Side-chain changes in a nanobody directed at NrdH-redoxin

The target was NrdH-redoxin from Bacillota, a small redox protein that supplies electrons to ribonucleotide reductase.

Target sequence: MAHKVEVYVQPGCADCRQAEEFLRELGIPFESYDVTADPEAYDRLVNRYESRVTATVVIDGQVFRGFGRNREAIARALQD

Starting nanobody (VHH) sequence: QVQLVESGGGLVQAGGSLRLSCAASGSTYSYGLMGWYRQAPGKQRELVAAINRDGIPYYADSVKGRFTISRDNAKNTVYLQMNSLKPGDTAVYYCNLFGSIRFGLDNYWGQGTQVTVSS

Folding the sequences together gives this model.
């Protein structure tokens, strides 16, 4: 089944680059949102997903606050 | 620590104007995004306007053409000029400054300032 994957990022964020590279290497389509340029993406990150961290990865509505610390969990979520 | 001071709210007749300001103190840090939210009784807090570091503004559809956001980076202050006010603009207005996530800081909220628009 295809997943709905969103990545919330900001410029200069190494964890964000690693998240995007990981998804690209797995061939997983995703939407990337720069929260410093897109106020609606910022609003979703802070208020809907209650995250203070980039990268934040959202997979089918499940929120992972930080990529590196959640790499294994994210990989498992994408295997379903 | 960053401290936010909001001002400019109050009671105004429909069709009138108010200018909100929000000053950040305690840091010389340049914020990437500065903005205003509002919350009316019984409603969720909603994004009203925001302005990024490059001065590019965003406005909710309900306020486009009536509200103007601006920032003064030297004073770490964001302004919201509200013209042609309607009773539906009645709410508590909160300023929100987005700091660098790299420092474990994500955002700062003011205490809120009441705006009441009477018919």
């Amino acid at each position: 089944m295809a997943h709905k994957v969103e990545v919330y990022v900001q410029p200069g964020c190494a964890d964000c680059r690693q998240a995007e590279e990981f998804l690209r290497e797995l061939g997983i389509p995703f939407e990337s949102y720069d929260v410093t340029a897109d106020p609606e993406a910022y609003d979703r990150l802070v208020n809907r997903y209650e995250s203070r961290v980039t990268a934040t990865v959202v997979i089918d509505g499940q929120v992972f606050r930080g990529f590196g610390r959640n790499r294994e969990a994210i990989a498992r979520a994408l295997q379903d | 620590q960053v401290q936010l001071v909001e001002s400019g709210g109050g009671l105004v007749q429909a069709g009138g104007s108010l200018r909100l300001s929000c000053a950040a103190s305690g840091s010389t840090y340049s914020y990437g995004l500065m903005g205003w939210y509002r919350q009316a009784p019984g409603k969720q807090r909603e994004l009203v306007a925001a302005i990024n570091r490059d001065g590019i503004p965003y406005y909710a559809d309900s306020v486009k053409g009536r509200f103007t956001i601006s920032r003064d980076n030297a004073k770490n202050t964001v302004y919201l000029q509200m013209n042609s006010l309607k009773p539906g603009d009645t709410a508590v207005y909160y300023c929100n400054l987005f700091g660098s996530i790299r420092f474990g800081l994500d955002n700062y909220w003011g205490q809120g300032t009441q705006v009441t628009v009477s018919s």

The modelled site comprised a helical stretch of the target, from Pro39 to Asn47, and loop segments at Gln10 to Cys13, Val35 to Ala37 and Arg52 to Thr54. Residues were numbered sequentially along each chain, not by an antibody scheme. All structures and all effects on binding came from computation, and none was measured. Each mutant was made from, and compared with, the best design so far, termed the reference. The first reference was the starting nanobody, which could not be placed on the target with confidence.

1. Ile101Thr, in the binder's CDR3, was predicted to impair binding. The change replaced a hydrophobic, branched side chain with a smaller one bearing a hydroxyl group. Neither the reference nor the mutant had a reliable pose, so no contact could account for the result.

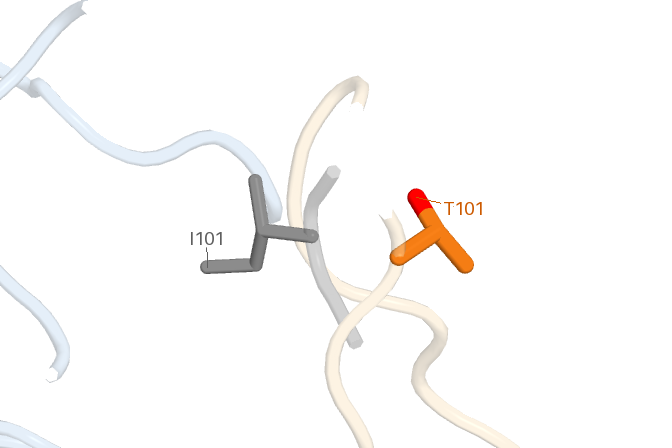
Ile101Thr, with the old binder laid onto the new pose, the old side chain gray and the new one orange; target residues, blue in the close-ups, were too distant to be drawn here. Only one of the repeated predictions is pictured each time, with dashes for its possible hydrogen bonds; only those that persist from model to model count as bonds in the text.

2. Gly32Val + Tyr58Asn was inferior to the reference by the score. It added bulk to a flexible position in CDR1 and removed an aromatic ring from CDR2. The binder's placement remained uncertain, and the effects of the two changes could not be separated.

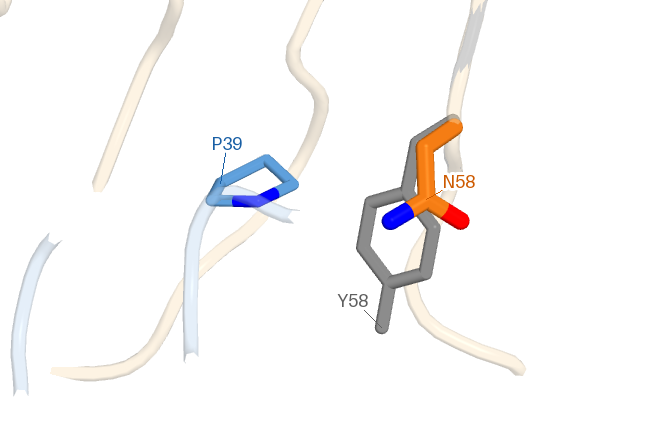
Tyr58Asn beside target Pro39, with the old binder laid onto the new pose.

3. Ala50Gly + Phe98Trp + Asp106Phe left predicted binding about the same. Unlike the reference, this mutant could be positioned on the target. In CDR3, Trp98 lay against target Tyr42 and Phe106 grazed target Arg52, while Gly50 in CDR2 only just reached target Pro39. These mostly marginal contacts brought no net advantage, and the changes were not kept.

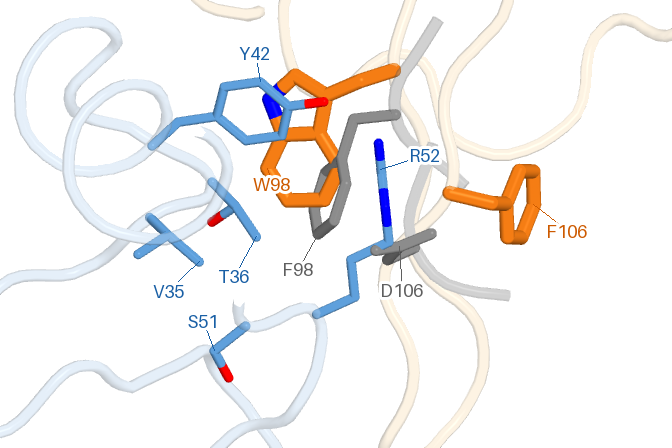
Phe98Trp and Asp106Phe among target Val35, Thr36, Tyr42, Ser51 and Arg52.

4. With Asn52Ser + Asp106Gln, the modelled interaction got weaker. A polar side chain in CDR2 was shortened, and a negative charge in CDR3 gave way to a neutral amide. With no dependable structure before or after, the cause remained unresolved.

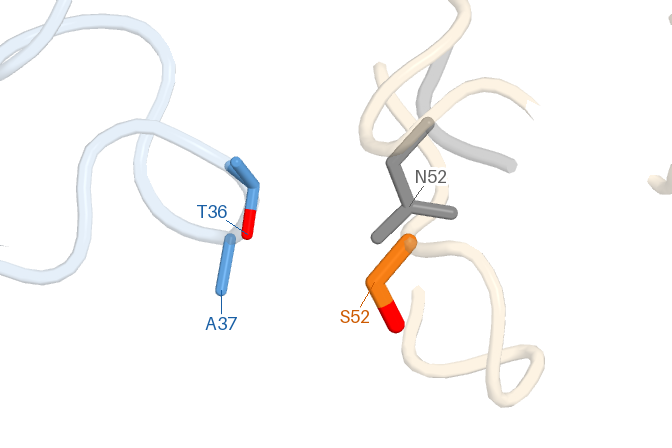
Asn52Ser near target Thr36 and Ala37.

5. Phe98Ile + Ile101Glu + Asp106Tyr was less likely to bind, by the model. Together these changes moved an aromatic ring within CDR3 from position 98 to 106, and an acidic group from 106 to 101. No trustworthy pose emerged, so the loss could not be traced to any contact.

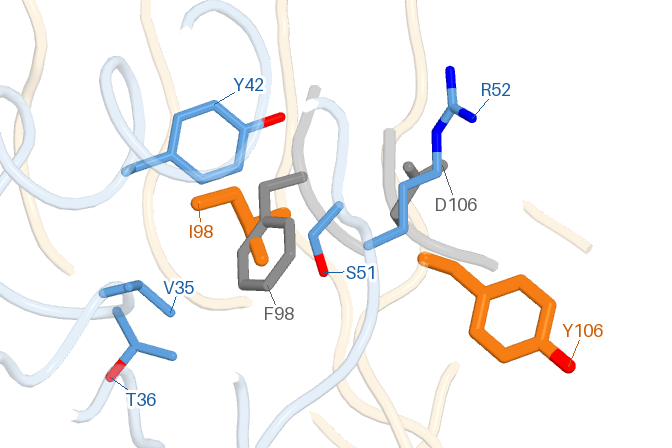
Phe98Ile and Asp106Tyr with target Val35, Thr36, Tyr42, Ser51 and Arg52.

6. Leu33Ser, in CDR1, was predicted to impair binding. Serine offers much less nonpolar surface for burial than leucine, which may have mattered, although neither version was placed well enough to show this. The starting nanobody remained the reference.

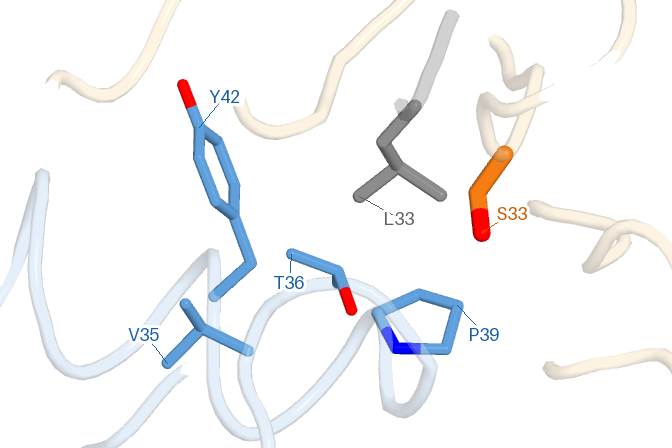
Leu33Ser near target Val35, Thr36, Pro39 and Tyr42.

7. Phe98Ala + Asp106Tyr + Asn107Gln, all in CDR3, was predicted to improve binding and became the reference. The previously uncertain interface was now defined. Ala98 packed against target Tyr42, and the backbone of Tyr106 formed a hydrogen bond to the same residue. Gln107 rested on target Val46 and hydrogen-bonded to target Asn47. Plausibly, the small alanine left room for the target's ring while the longer glutamine reached the helix, but no single change could be credited.

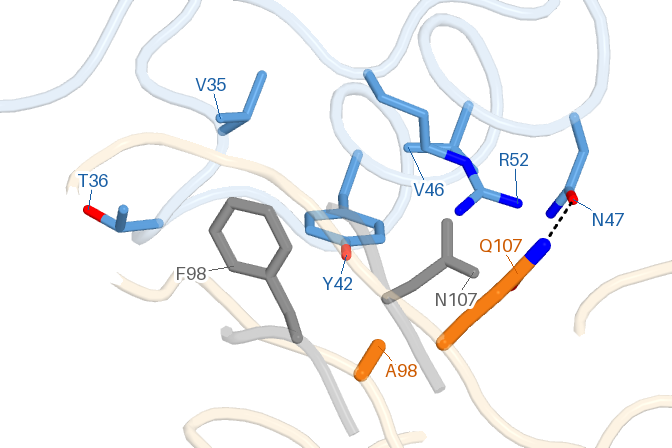
Asn107Gln and Phe98Ala with target residues including Tyr42, Val46 and Asn47.

8. Tyr58Asn, this time alone, made the modelled interaction far weaker. In the reference, this CDR2 tyrosine packed against target Pro39 and Glu40 and hydrogen-bonded to Glu40; the mutant could no longer be placed reliably. Aromatic rings pack well against proline, and asparagine was probably too short to reproduce either that contact or the reach of the tyrosine hydroxyl.

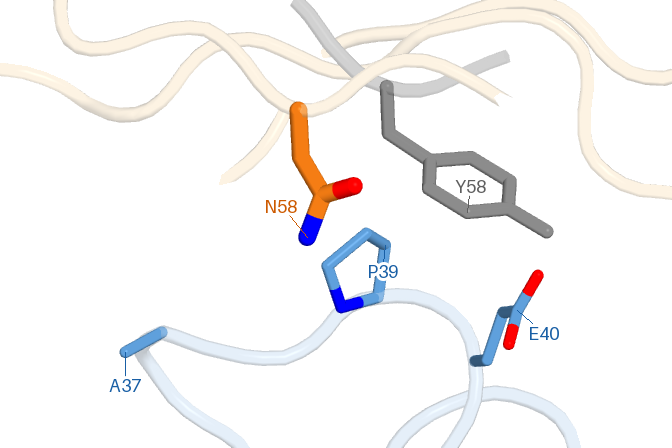
Tyr58Asn beside target Ala37, Pro39 and Glu40.

9. Leu33Asn + Ala50Lys was far inferior by the score. Leu33 in CDR1 had contacted target Pro39 and Tyr42, and Ala50 in CDR2 had also lain against Pro39. The mutant had no convincing pose. A long, charged lysine may have crowded the proline, and asparagine may have suited this nonpolar patch poorly, but their contributions were not isolated.

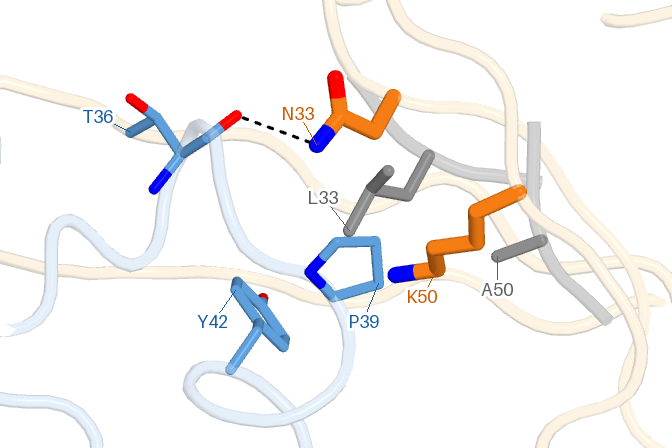
Leu33Asn and Ala50Lys around target Thr36, Pro39 and Tyr42.

10. Gly32Val + Leu33Ser was more likely to bind, by the model, and both CDR1 changes were carried forward. Gly32 had made no consistent contact, whereas Val32 packed against target Thr36 and Tyr42. Ser33 merely brushed target Pro39, giving up the leucine's packing on Pro39 and Tyr42, so nonpolar bulk effectively shifted by one position. Elsewhere, binder Asn52 gained a hydrogen bond to the backbone of target Ala37, Phe103 a backbone-to-backbone bond with target Thr54, and Gln107 packing against target Tyr42. Binder Leu47 lost its contact with target Pro39, and the hydrogen bonds from Tyr58 to target Glu40 and from the Phe103 backbone to target Gln10 disappeared. Both changes had appeared in inferior mutants of the starting nanobody, suggesting that their value depended on each other or on the altered CDR3.

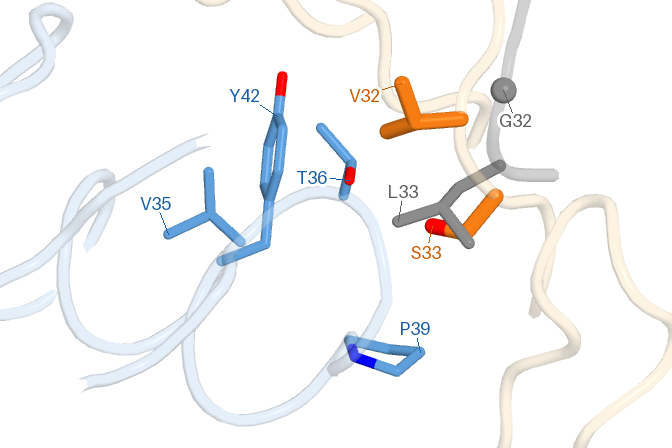
Leu33Ser and Gly32Val with target Val35, Thr36, Pro39 and Tyr42.

11. Val32Thr + Phe103Tyr + Gln107Ser weakened the modelled interaction. In CDR1, Thr32 kept the contact with target Thr36 but not with Tyr42. In CDR3, Ser107 only skimmed target Tyr42 and Arg52, where glutamine had packed on the tyrosine. Tyr103 still lay against target Gln10, Gly12 and Cys13, but hydrogen-bonded to the Gly12 backbone and lost the backbone bond with Thr54. Although the backbone of binder Leu105 gained a bond to target Arg52, thinner packing around Tyr42 may have outweighed it.

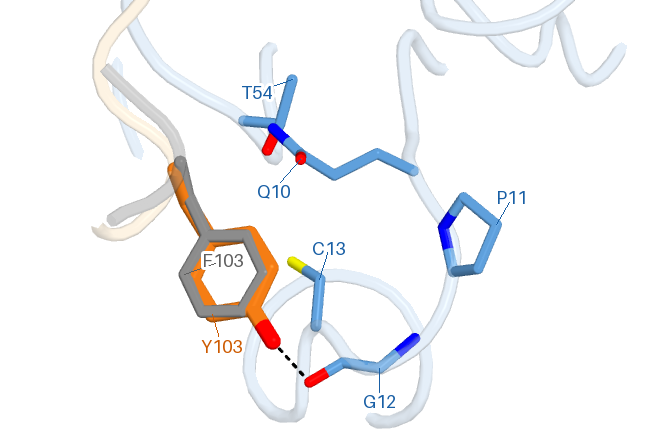
Phe103Tyr beside target Gln10, Pro11, Gly12, Cys13 and Thr54.

12. Gly104Glu, in CDR3, was superior by the score and entered the reference. Glycine had made only a glancing contact with target Arg52, and glutamate made equally light ones with Arg52 and Gln10. The backbone of binder Phe103 regained its hydrogen bond to target Gln10 and lost the one with Thr54, while Gln107 again packed on target Val46. A negative charge near the arginine, or a less flexible loop, might have helped, but no salt bridge was seen and the direct contacts did not explain the gain.

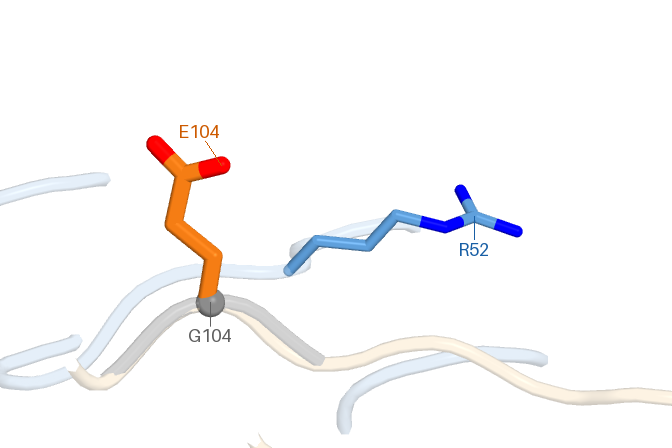
Gly104Glu near target Arg52.

13. Ala98Gly + Leu105Asn was predicted to impair binding severely. In the reference CDR3, Ala98 lay against target Tyr42, while Leu105 packed among target Val35, Tyr42, Val46 and Arg52 and shared a backbone-to-backbone hydrogen bond with Arg52. The mutant lacked a credible pose. Removing the alanine methyl and putting an amide in a largely hydrophobic recess probably undermined the centre of the interface, though either change could have dominated.

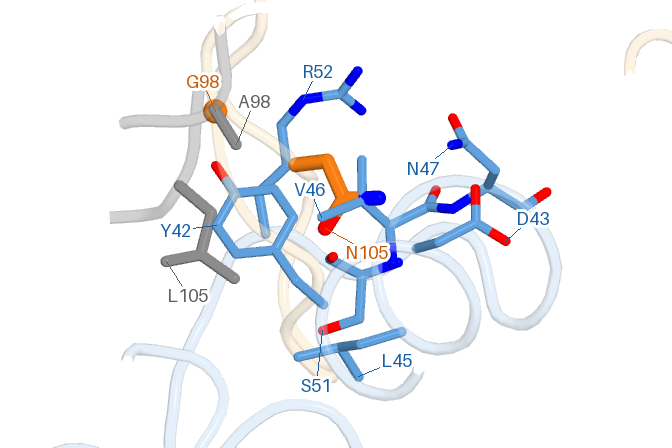
Leu105Asn and Ala98Gly, laid onto the earlier design's pose, with target residues including Tyr42, Val46 and Arg52.

14. Thr28Ile made no appreciable difference to predicted binding and was not retained. Neither threonine nor isoleucine at this CDR1 position kept up any contact with the target, so the added hydrophobic surface presumably had nothing there to pack against.

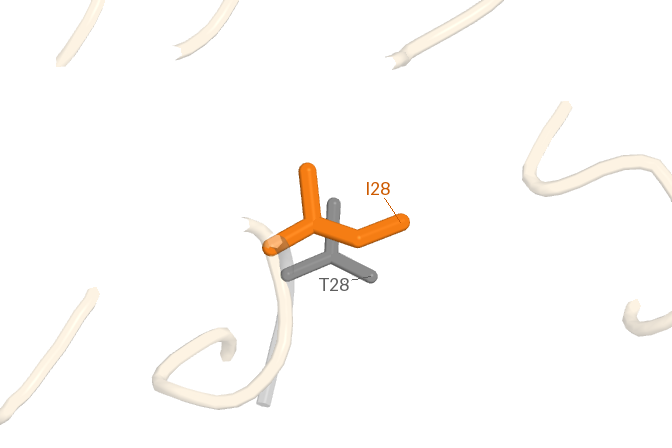
Thr28Ile, with no target residue near enough to be drawn.

15. Val32Lys + Ser33Trp + Ala98Thr was much less likely to bind, by the model. In the reference, Val32 packed on target Thr36, Ser33 lightly touched target Pro39, and Ala98 met target Tyr42. All three replacements were larger, and the mutant's placement became uncertain. Crowding where CDR1 and CDR3 approached the target was a reasonable explanation, with the lysine's charge a possible further cost.

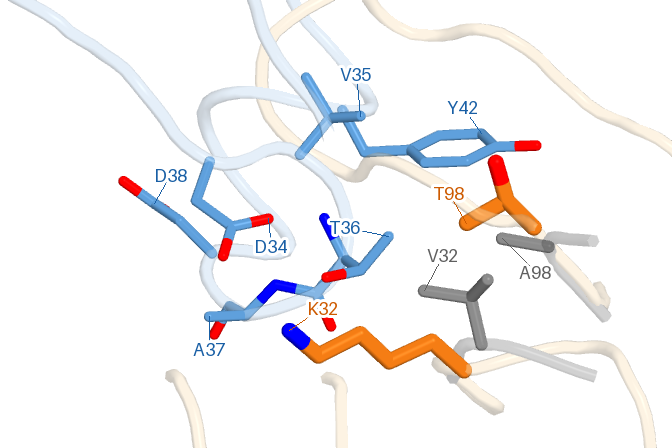
Val32Lys and Ala98Thr, laid onto the earlier design's pose, with target Asp34 to Asp38 and Tyr42.

16. With Phe103Met + Leu105Ile + Tyr106Asn, all in CDR3, the modelled interaction became far weaker. Met103 contacted target Asp15, forfeiting the phenylalanine's packing on Gln10, Gly12 and Cys13 and its backbone bond to Gln10. Ile105 kept target Tyr42 and Arg52, even adding a backbone hydrogen bond to the latter, but lost Val35 and Val46. Asn106 preserved the backbone bond to target Tyr42. The pattern suggested that side-chain shape mattered here, and that hydrophobicity alone was insufficient.

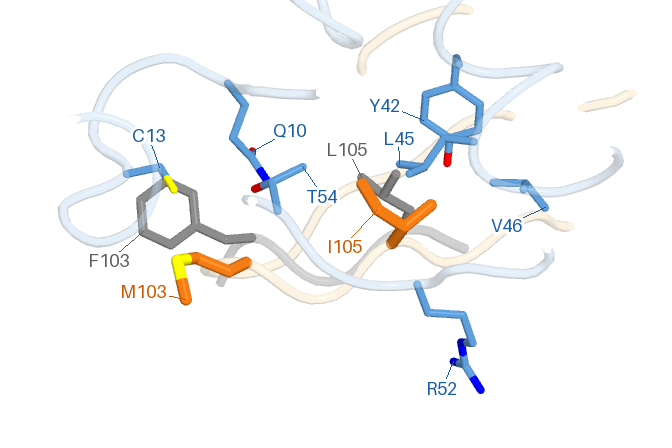
Leu105Ile and Phe103Met with target residues including Gln10, Cys13, Tyr42, Val46 and Arg52.

The best design overall was mutant 12, which carried Gly32Val + Leu33Ser + Phe98Ala + Gly104Glu + Asp106Tyr + Asn107Gln. It was far superior to the starting nanobody by the score, and its interface was predicted with confidence.

Final sequence: QVQLVESGGGLVQAGGSLRLSCAASGSTYSYVSMGWYRQAPGKQRELVAAINRDGIPYYADSVKGRFTISRDNAKNTVYLQMNSLKPGDTAVYYCNLAGSIRFELYQYWGQGTQVTVSS

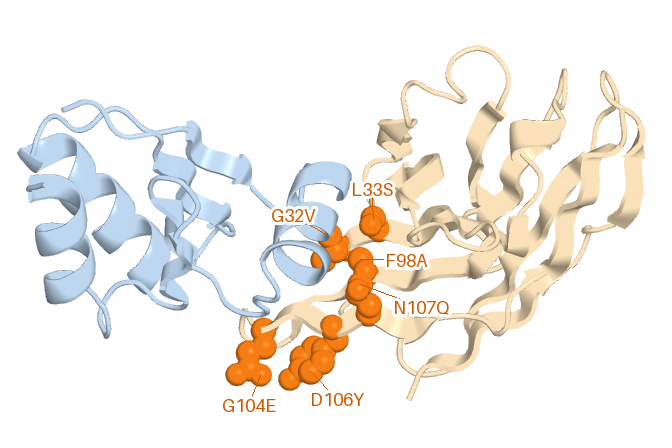
The whole final complex, with the target pale blue, the binder pale orange and the side chains that differ from the start as orange spheres.

Taken together, the predictions favored a binder that enclosed target Tyr42. This meant a small nonpolar alanine at position 98, a leucine at 105 that also reached target Val35, Val46 and Arg52, a glutamine at 107 long enough to meet the helix, and backbone hydrogen bonds from Gly99 and Tyr106. Around target Pro39, they favored tyrosine at 58, supported by a compact Ala50 and framework Leu47, while framework Tyr37, which was never varied, hydrogen-bonded to target Asp43 and Asn47. At the target's Gln10 loop, the preferred design offered an aromatic Phe103, a hydrogen bond from Ser100 and a neighbouring Glu104. In CDR1, it paired a valine at 32, lying on target Thr36, with a small serine at 33. The changes to avoid were loss of the ring at 58 and, on the less direct evidence of combined mutants, bulky or charged residues at 32, 33 and 50, glycine or threonine at 98, and polar or differently shaped side chains at 103 and 105.